Shaping a minibinder for a Bro-N domain protein

The target is a Bro-N domain-containing protein from a Betaproteobacteria bacterium.

Target sequence: MATVGGPVSQTYSSLTVGYSDSEDRLWLRLVRDGGEAKFWMTQRLAIALLDQSYGLMIGSGDAADLDREHHVAVEEFVRQQGDQAPPRDRESQIEVRSGLITSINVSAAKEGVAWTFVSTQGSAIFQGSRTEAHRLLEVFWRRIQAAGWRQSPPWNALSSQASVTKGI

Starting binder: RIKEVDPYFYLAELDDDDDDDPLDRLFRAFQKFIREFISSLSGDSEVIQITITDDPDDNMITVTLSIGDMEFQFRFLWDDERKQ

In silico complex, binder last:
């Protein structure tokens, strides 16, 4: 009965993403009532996650709302940094004995987005509203940028319509 | 029912600027496919899924797009993308 069809995939309420200089990988920590899950993520999967998740969101959503959703999520992220609680774990000190992610499933609908991170040691689901999804992608982008893996986020490639938000 | 899609075929339909980061080319090809395919669907109620799989053979990334009962696969080789 230890098969893929078992109740191995749990939904988690928080996701923390960091970058490890020594491993040149992202680490993920997901927390729920009753447990936590920890993963390593390669450069290839991190960039693919960023690009493909954003592409799925803009392809499945109302294009008129995408710039607003992203701006709101970024504004809340900056505001929270000013009032943020102390980090539970330091990013550079995370030595995680957990699975290396081998695949990521992204599911998008009008009401929200869900990510399933899969490794040989288990899987975990993180889901949220489209606004929360934009915040998660911004977090992934900032870690990818800090790692030096990529020069610009995917939403900059669509910035030819930046006439309304000019001046903020 | 699985349909294999050659990602380089979709890249040939895009601008042929080879200076682009291979990941940007993958993003634009995938985005173009999604927009064209979704515009042909009659409803907005379908859940759209992708599965991104790291294939250690040849450093490939496989992206499987699922809409309804149809699947499409995009396979990319990472080590040679800077030459394109």
């Amino acid at each position: 009965m230890a098969t893929v069809g078992g109740p191995v995939s749990q939904t988690y309420s928080s996701l923390t993403v960091g970058y490890s200089d020594s491993e040149d990988r992202l680490w993920l920590r997901l927390v729920r009532d009753g447990g936590e899950a920890k993963f390593w993520m390669t450069q290839r999967l991190a960039i693919a996650l960023l690009d493909q998740s954003y592409g799925l969101m803009i392809g499945s959503g109302d294009a008129a709302d995408l710039d607003r959703e992203h701006h709101v999520a970024v504004e809340e992220f900056v505001r929270q940094q000013g009032d943020q609680a102390p980090p539970r774990d330091r990013e550079s000190q995370i030595e995680v004995r957990s699975g290396l992610i081998t695949s990521i499933n992204v599911s998008a609908a009008k009401e929200g987005v869900a990510w399933t991170f899969v490794s040989t040691q288990g899987s975990a689901i993180f889901q949220g509203s489209r606004t929360e999804a934009h915040r998660l992608l911004e977090v992934f982008w900032r870690r990818i940028q800090a790692a030096g893996w990529r020069q610009s986020p995917p939403w900059n490639a669509l910035s030819s319509q930046a006439s309304v938000t000019k001046g903020i | 029912r699985i349909k294999e899609v050659d990602p380089y075929f979709y890249l040939a339909e895009l601008d042929d600027d080879d200076d682009d980061d291979p990941l940007d080319r993958l993003f634009r090809a995938f985005q173009k496919f999604i927009r064209e395919f979704i515009s042909s669907l009659s409803g907005d109620s379908e859940v759209i899924q992708i599965t991104i799989t790291d294939d250690p053979d040849d450093n490939m990334i496989t992206v499987t797009l699922s809409i309804g009962d149809m699947e499409f696969q995009f396979r990319f080789l990472w080590d040679d993308e800077r030459k394109q």

All structures and binding effects here are computed, not measured, and may be mistaken.

Q: What does Q31M/R35A/S39R do? Gln31, Arg35 and Ser39 sit on the binder's second helix, and none makes steady contact with the target.

A: The design is predicted to bind more tightly and becomes the reference. Met31 settles against the target's Asp51, Tyr54, Gly55 and Pro154, Ala35 meets its Ile58, and Arg39 lies over its Gly59. Filling unused surface probably helps, though no swap can be credited from this trial alone.

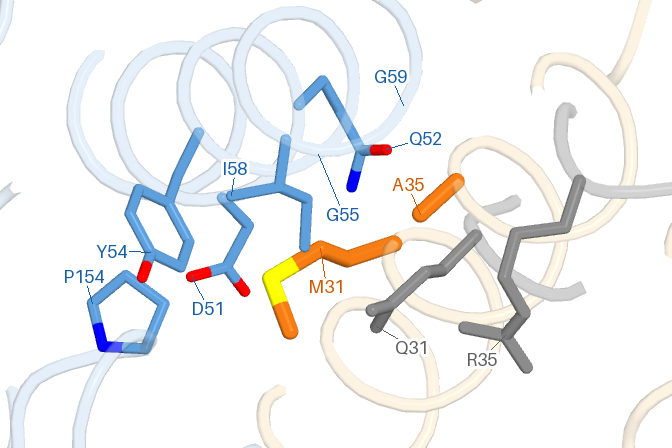
Q31M and R35A near target Tyr54, Ile58 and Pro154, with old side chains gray, new ones orange and target residues blue. Dashes in these pictures mark polar contacts in a single prediction; the description keeps to bonds found in a majority of the models.

Q: How about V63I? Val63, on the binder's second strand, has no lasting target contact.

A: Predicted binding is about the same, so the reference stands. The longer isoleucine reaches the target's Gln52, but that touch seems to add little.

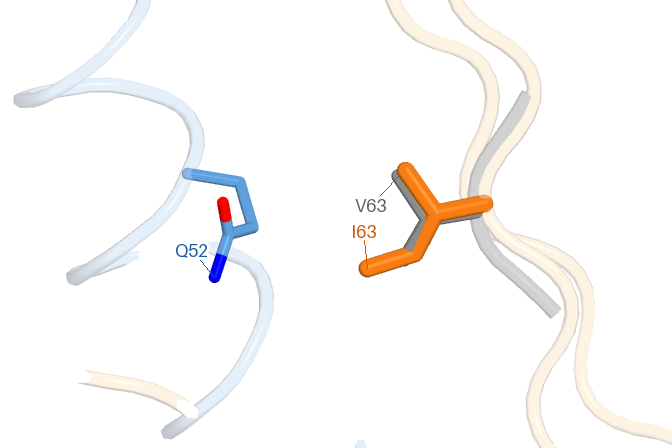
V63I beside target Gln52.

Q: What happens with D24E/F27W/R39E? On the binder's helix, Asp24 forms a salt bridge with target Arg150, Phe27 rests against target Ile47, Ala48 and Asp51, and Arg39 covers target Gly59.

A: These swaps are expected to hurt and are dropped. Trp27 hydrogen-bonds to the target's Asp51 but leaves Ile47, and both glutamates only graze the target. Glu24 keeps the negative charge yet loses the salt bridge, suggesting that side-chain length matters there.

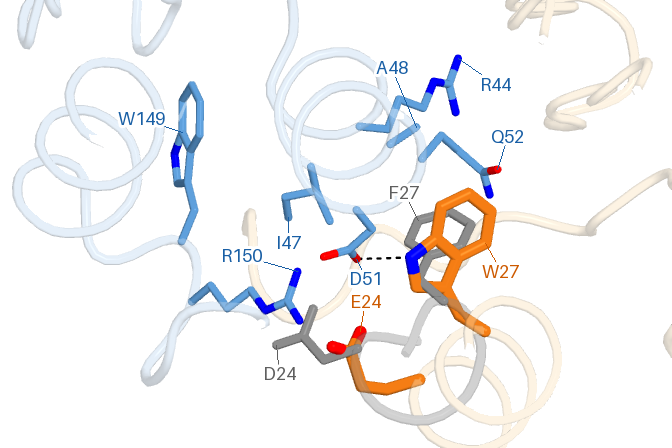
F27W and D24E near target Ile47, Asp51 and Arg150.

Q: Does Q49S make a difference? Gln49, on the binder's first strand, leans on target Ser107.

A: The prediction hardly moves, and the swap is not kept. Serine touches the same residue, so a long side chain appears unnecessary.

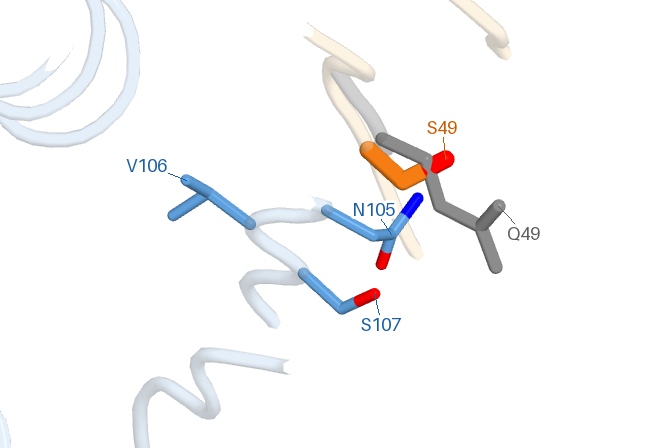
Q49S beside target Asn105, Val106 and Ser107.

Q: What about I48P? Ile48, in the loop before the binder's first strand, contacts target Leu56 and shares a backbone hydrogen bond with target Ala108.

A: This swap is expected to help, and it joins the reference. Proline keeps both interactions, while binder Val47 now reaches target Ala109 and binder Ile34 meets target Gln52 and Leu56. The ring restricts the backbone and may hold the loop in a shape suited to strand pairing.

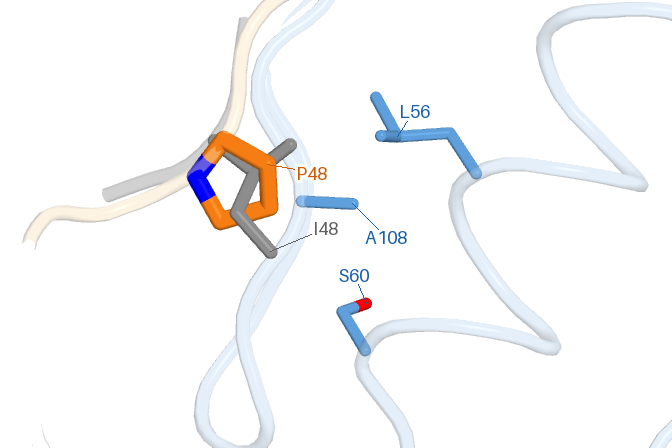
I48P near target Leu56, Ser60 and Ala108.

Q: How does M31R/Q49E/W78L fare? The binder's Met31 now nestles among target Asp51, Tyr54, Pro154 and Leu158. Its Gln49 hydrogen-bonds to target Asn105, and its loop residue Trp78 lies against target Gln43 and Arg44.

A: The variant is predicted to bind more weakly and is set aside. Arg31 gains a salt bridge to target Asp51, but binder Arg28 loses its own, and the new charge sits near the target's positive Arg150. Glu49 gives up the hydrogen bond, and Leu78 retains only Arg44. Any of these could contribute.

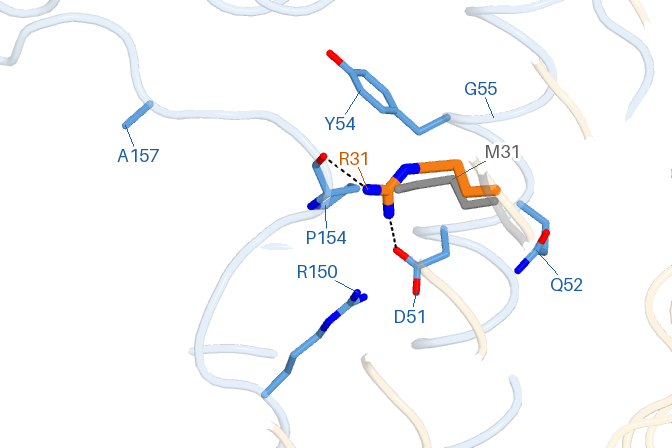
M31R near target Asp51, Arg150 and Pro154.

Q: And R82P? Arg82 is in the binder's tail, without a steady partner on the target.

A: No real change is predicted, and the reference stays. Proline finds no partner either, as fits a position outside the interface.

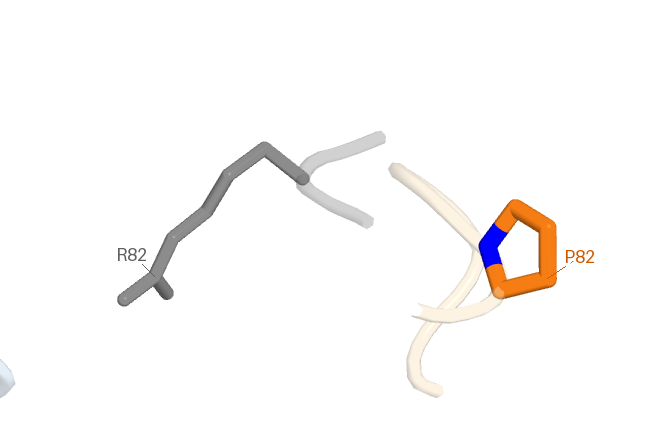
R82P, with the old binder overlaid on the new pose and no target residue near enough to draw.

Q: What comes of I38N/I50W/D54T/N59Q? The binder's helical Ile38 covers target Gly59 and Ser60. On its strands, Ile50 contacts target Gln52 and Leu56, Asp54 forms a salt bridge with target Arg44, and Asn59 brushes that same arginine.

A: The design is predicted to bind far more weakly and is discarded. It has no reliable modelled position on the target, so its contacts cannot be read. Crowding by tryptophan and removal of the aspartate's charge are plausible causes, but neither is isolated.

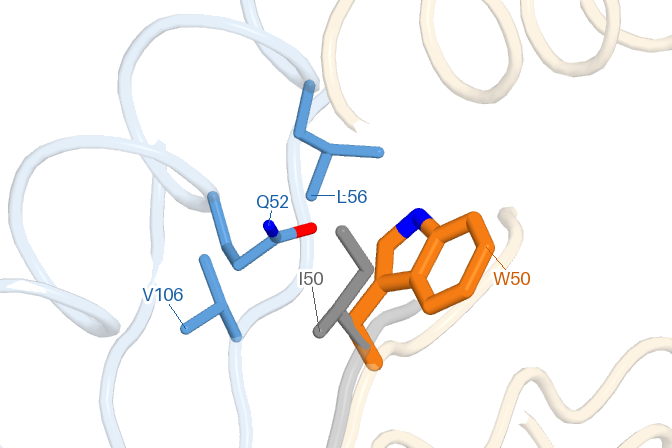
I50W with target Gln52, Leu56 and Val106.

Q: What is the effect of R28H/F30I/I38V/P48I? The binder's helical Arg28 forms a salt bridge with target Asp51 and a hydrogen bond to the backbone of target Ser152. Binder Phe30, Ile38 and Pro48 touch target Gln52, Gly59 and Leu56, respectively.

A: Weaker binding is predicted, so none is adopted. His28, shorter and mostly uncharged, makes neither of arginine's polar links. The other new residues keep their partners, but binder Val47 leaves target Ala109. Losing the arginine and undoing the proline are both likely costs.

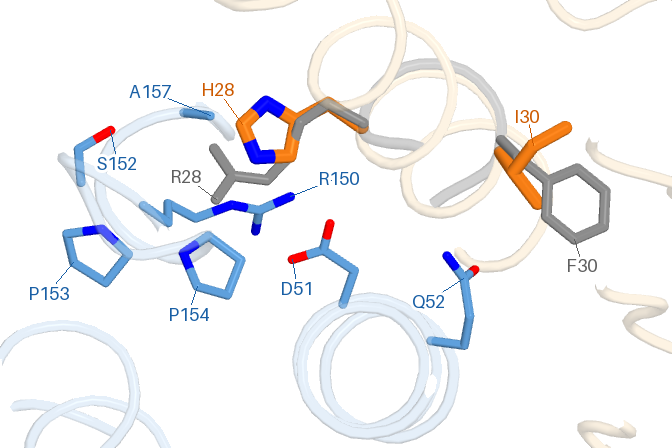
R28H and F30I near target Asp51, Gln52 and Ser152.

Q: Where does M31F/A35I/D54N lead? The binder's Met31 sits by target Tyr54 and Pro154, its Ala35 against target Gly55 and Ile58, and its Asp54 pairs with target Arg44.

A: This set is expected to hurt badly and is rejected. The binder shifts, with Phe31 moving to target Gln52 and Gly55, and Ile35 to target Leu56 and Gly59. Neutral Asn54 keeps a backbone bond to target Thr102 but cannot form the salt bridge. Added bulk may push the helix out of place, although the lost charge could matter as much.

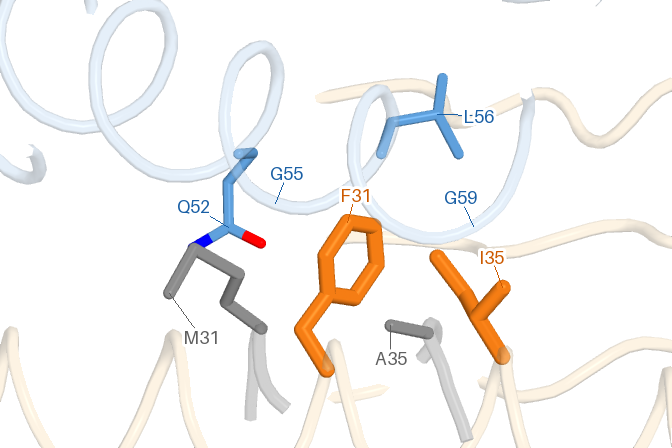
M31F and A35I near target Gln52, Gly55, Leu56 and Gly59, with the old binder overlaid on the new pose.

Q: What about M31H/V47N/N59Q? The binder's Met31 reaches target Tyr54 and Leu158, its Val47 rests on target Ala109, and its Asn59 skims target Arg44.

A: The result is predicted to bind more weakly, leaving the reference in place. His31 misses Tyr54 and Leu158, Asn47 makes only glancing contact, and Gln59 makes none that lasts. Binder Arg28 also loses its salt bridge, so a change at 31 may disturb its neighbor.

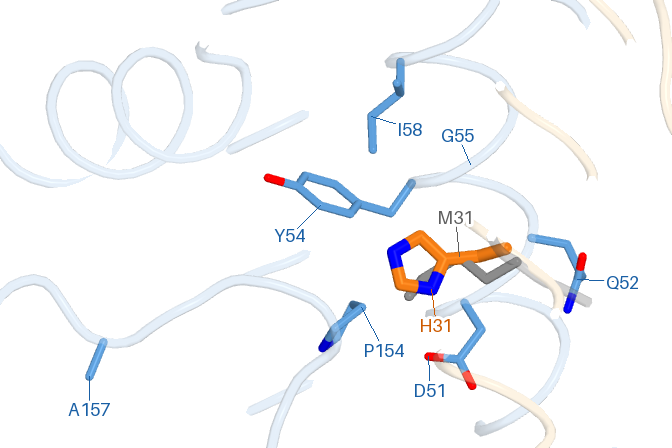
M31H near target Asp51, Tyr54 and Pro154.

Q: How does K32W/R39V/V47A/I61F play out? On the binder's helix, Lys32 touches target Leu158 and Arg39 hydrogen-bonds to the backbone of target Ile58. Binder Val47 meets target Ala109, and Ile61, on the second strand, contacts target Arg44 and Leu45.

A: The combination is expected to hurt and is not kept. Trp32 turns to target Ile58, Phe61 moves to target Ala48, Val39 loses the hydrogen bond, and Ala47 scarcely reaches the target. The large rings may unsettle the fit, but the blame cannot be divided.

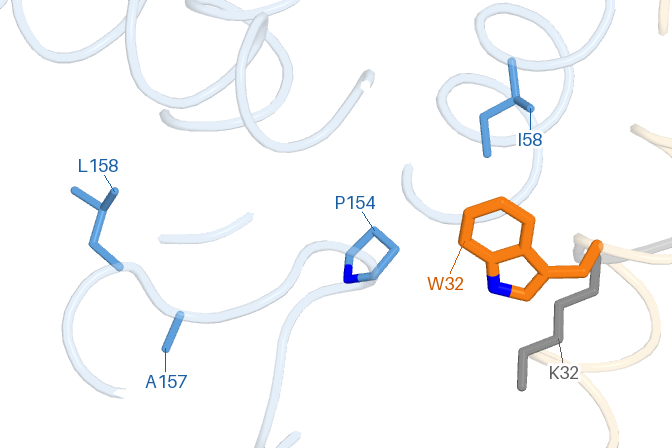
K32W near target Ile58, Ala157 and Leu158.

Q: What does Q49S do now that Pro48 is next door? In this reference, the binder's Gln49 touches target Ser107 and hydrogen-bonds to target Asn105.

A: Predicted binding is again essentially unchanged, and the reference holds. Serine keeps Ser107 but not the hydrogen bond, which therefore seems dispensable.

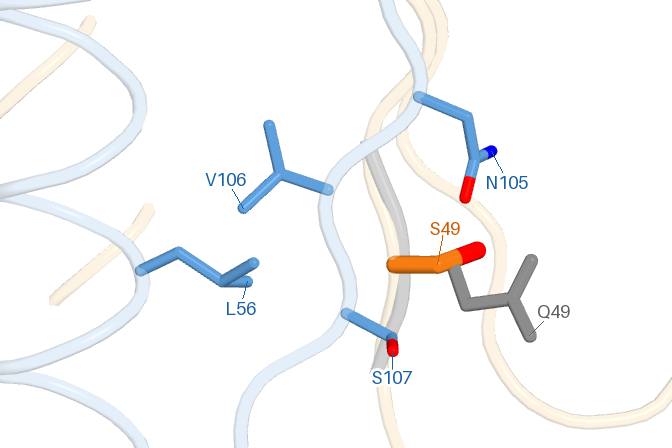
Q49S near target Asn105 and Ser107.

Q: And V47A alone? The binder's Val47 lies against target Ala109.

A: It is expected neither to help nor to hurt, and is left out. Alanine only brushes target residues 107 to 109. Valine's contact thus looks minor, and is unlikely to explain the earlier gain from proline.

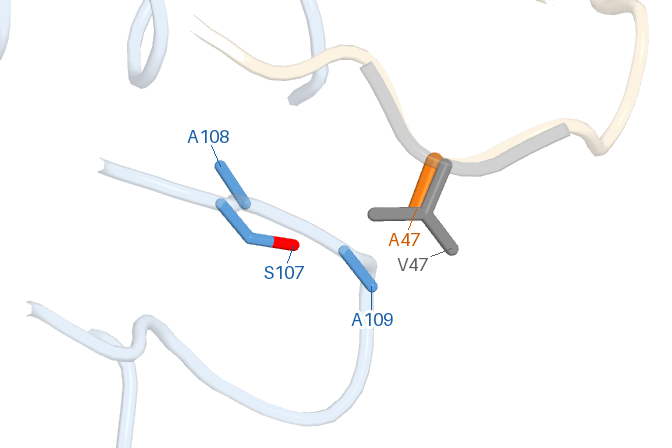
V47A beside target Ser107, Ala108 and Ala109.

Q: What does M31Y do by itself? The binder's Met31 contacts target Asp51, Tyr54, Pro154 and Leu158.

A: With tyrosine, the design is predicted to bind more weakly, so methionine stays. Tyr31 hydrogen-bonds to the backbone of target Pro154 but misses Tyr54 and Leu158, and binder Arg28 loses its salt bridge. A rigid ring seems to fit less well than a flexible chain.

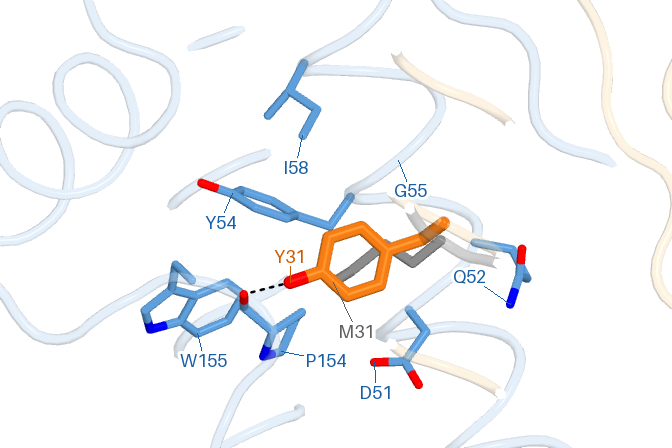
M31Y near target Asp51, Tyr54, Ile58 and Pro154.

Q: What about M31Q, which restores the starting residue? It replaces the same binder methionine, lodged by target Tyr54, Pro154 and Leu158.

A: The reversal is expected to hurt and is dropped. Glutamine is similar in length but polar, and touches only target Asp51. This isolates methionine as a contributor and, with the other variants here, suggests the site prefers a chain that is both flexible and nonpolar.

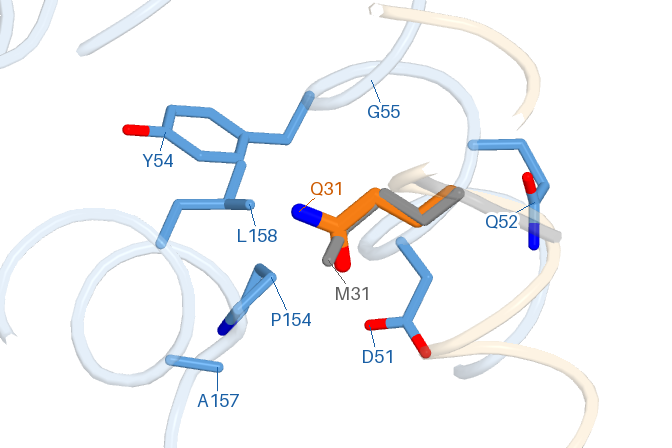
M31Q near target Asp51, Tyr54, Pro154 and Leu158.

Q: What follows from F27K/I34K/T51K? On the binder's helix, Phe27 contacts target Ile47, Ala48 and Asp51, and Ile34 contacts target Gln52 and Leu56. On its first strand, Thr51 hydrogen-bonds to target Asn105.

A: The lysine variant is predicted to bind more weakly and goes no further. Lys27 has no steady partner, Lys34 trades its packing for a hydrogen bond to Gln52, and Lys51 loses threonine's bond. Charged groups are probably poor substitutes where nonpolar side chains were covering the target's helix.

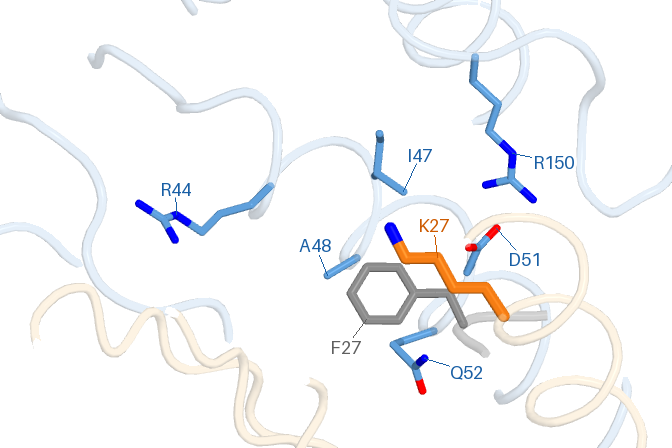
F27K near target Ile47, Ala48 and Asp51.

Q: How does F27L/I38V/Q49S/I50V turn out? The binder's Phe27 lies on target Ile47, Ala48 and Asp51, and its Ile38 on target Gly59 and Ser60. Its Gln49 meets target Asn105 and Ser107, and its Ile50 meets target Gln52 and Leu56.

A: This design is predicted to bind more tightly and becomes the reference. Leu27 keeps target Ala48, Val38 keeps both partners, Ser49 keeps Ser107, and Val50 keeps Leu56 and a backbone bond to target Val106. Contacts are lost rather than gained, so they do not explain the result. Smaller side chains may simply seat more comfortably. Q49S alone made no predicted difference, and the others are not isolated.

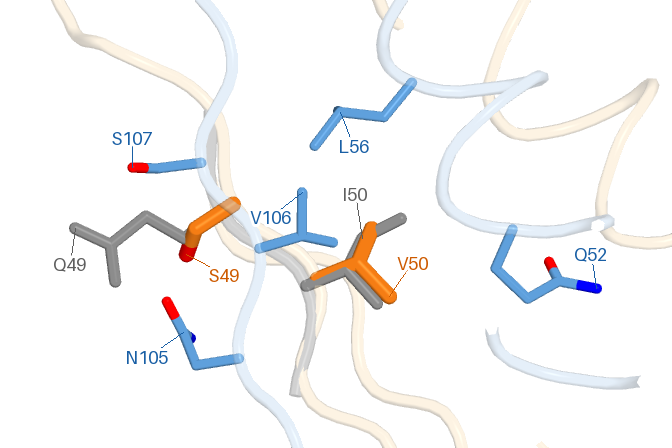
I50V and Q49S near target Leu56, Val106 and Ser107.

That design is the best overall, and is predicted to bind far more tightly than the start. It carries F27L/Q31M/R35A/I38V/S39R/I48P/Q49S/I50V.

Final binder: RIKEVDPYFYLAELDDDDDDDPLDRLLRAFMKFIAEFVRSLSGDSEVPSVTITDDPDDNMITVTLSIGDMEFQFRFLWDDERKQ

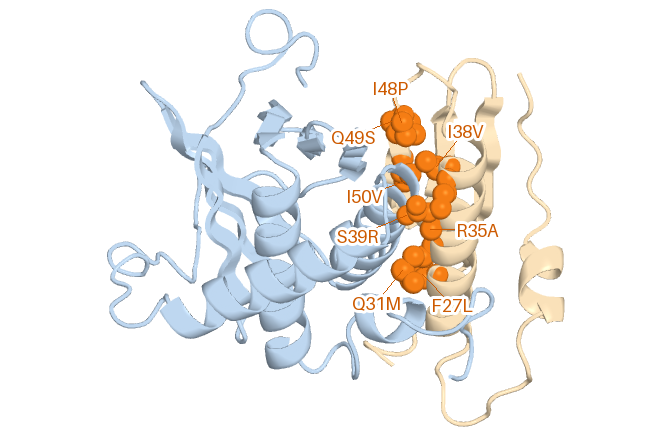
The whole final complex, with the target pale blue, the binder pale orange and changed side chains as orange spheres.

The predictions favor a binder that lays a helix along the target's helix from Ala48 to Ser60 and pairs a strand with the target's Thr102 to Ala108. On the binder's helix, they favor methionine at 31 and modest nonpolar residues at 27, 34, 35 and 38. On the strand side, they favor proline at 48 and a compact nonpolar residue at 50, both against target Leu56. Of these, only Met31 and Pro48 are supported by single swaps.

The favored designs also keep binder Asp24, Arg28 and Asp54 paired with target Arg150, Asp51 and Arg44, respectively, and binder Arg39 bonded to the target's backbone. Binder positions 47, 49, 63 and 82 tolerate the single swaps tried. The predictions disfavor tyrosine or glutamine at 31 and, on the looser evidence of combined swaps, new bulky rings in the interface, lysines on the nonpolar face and broken salt bridges.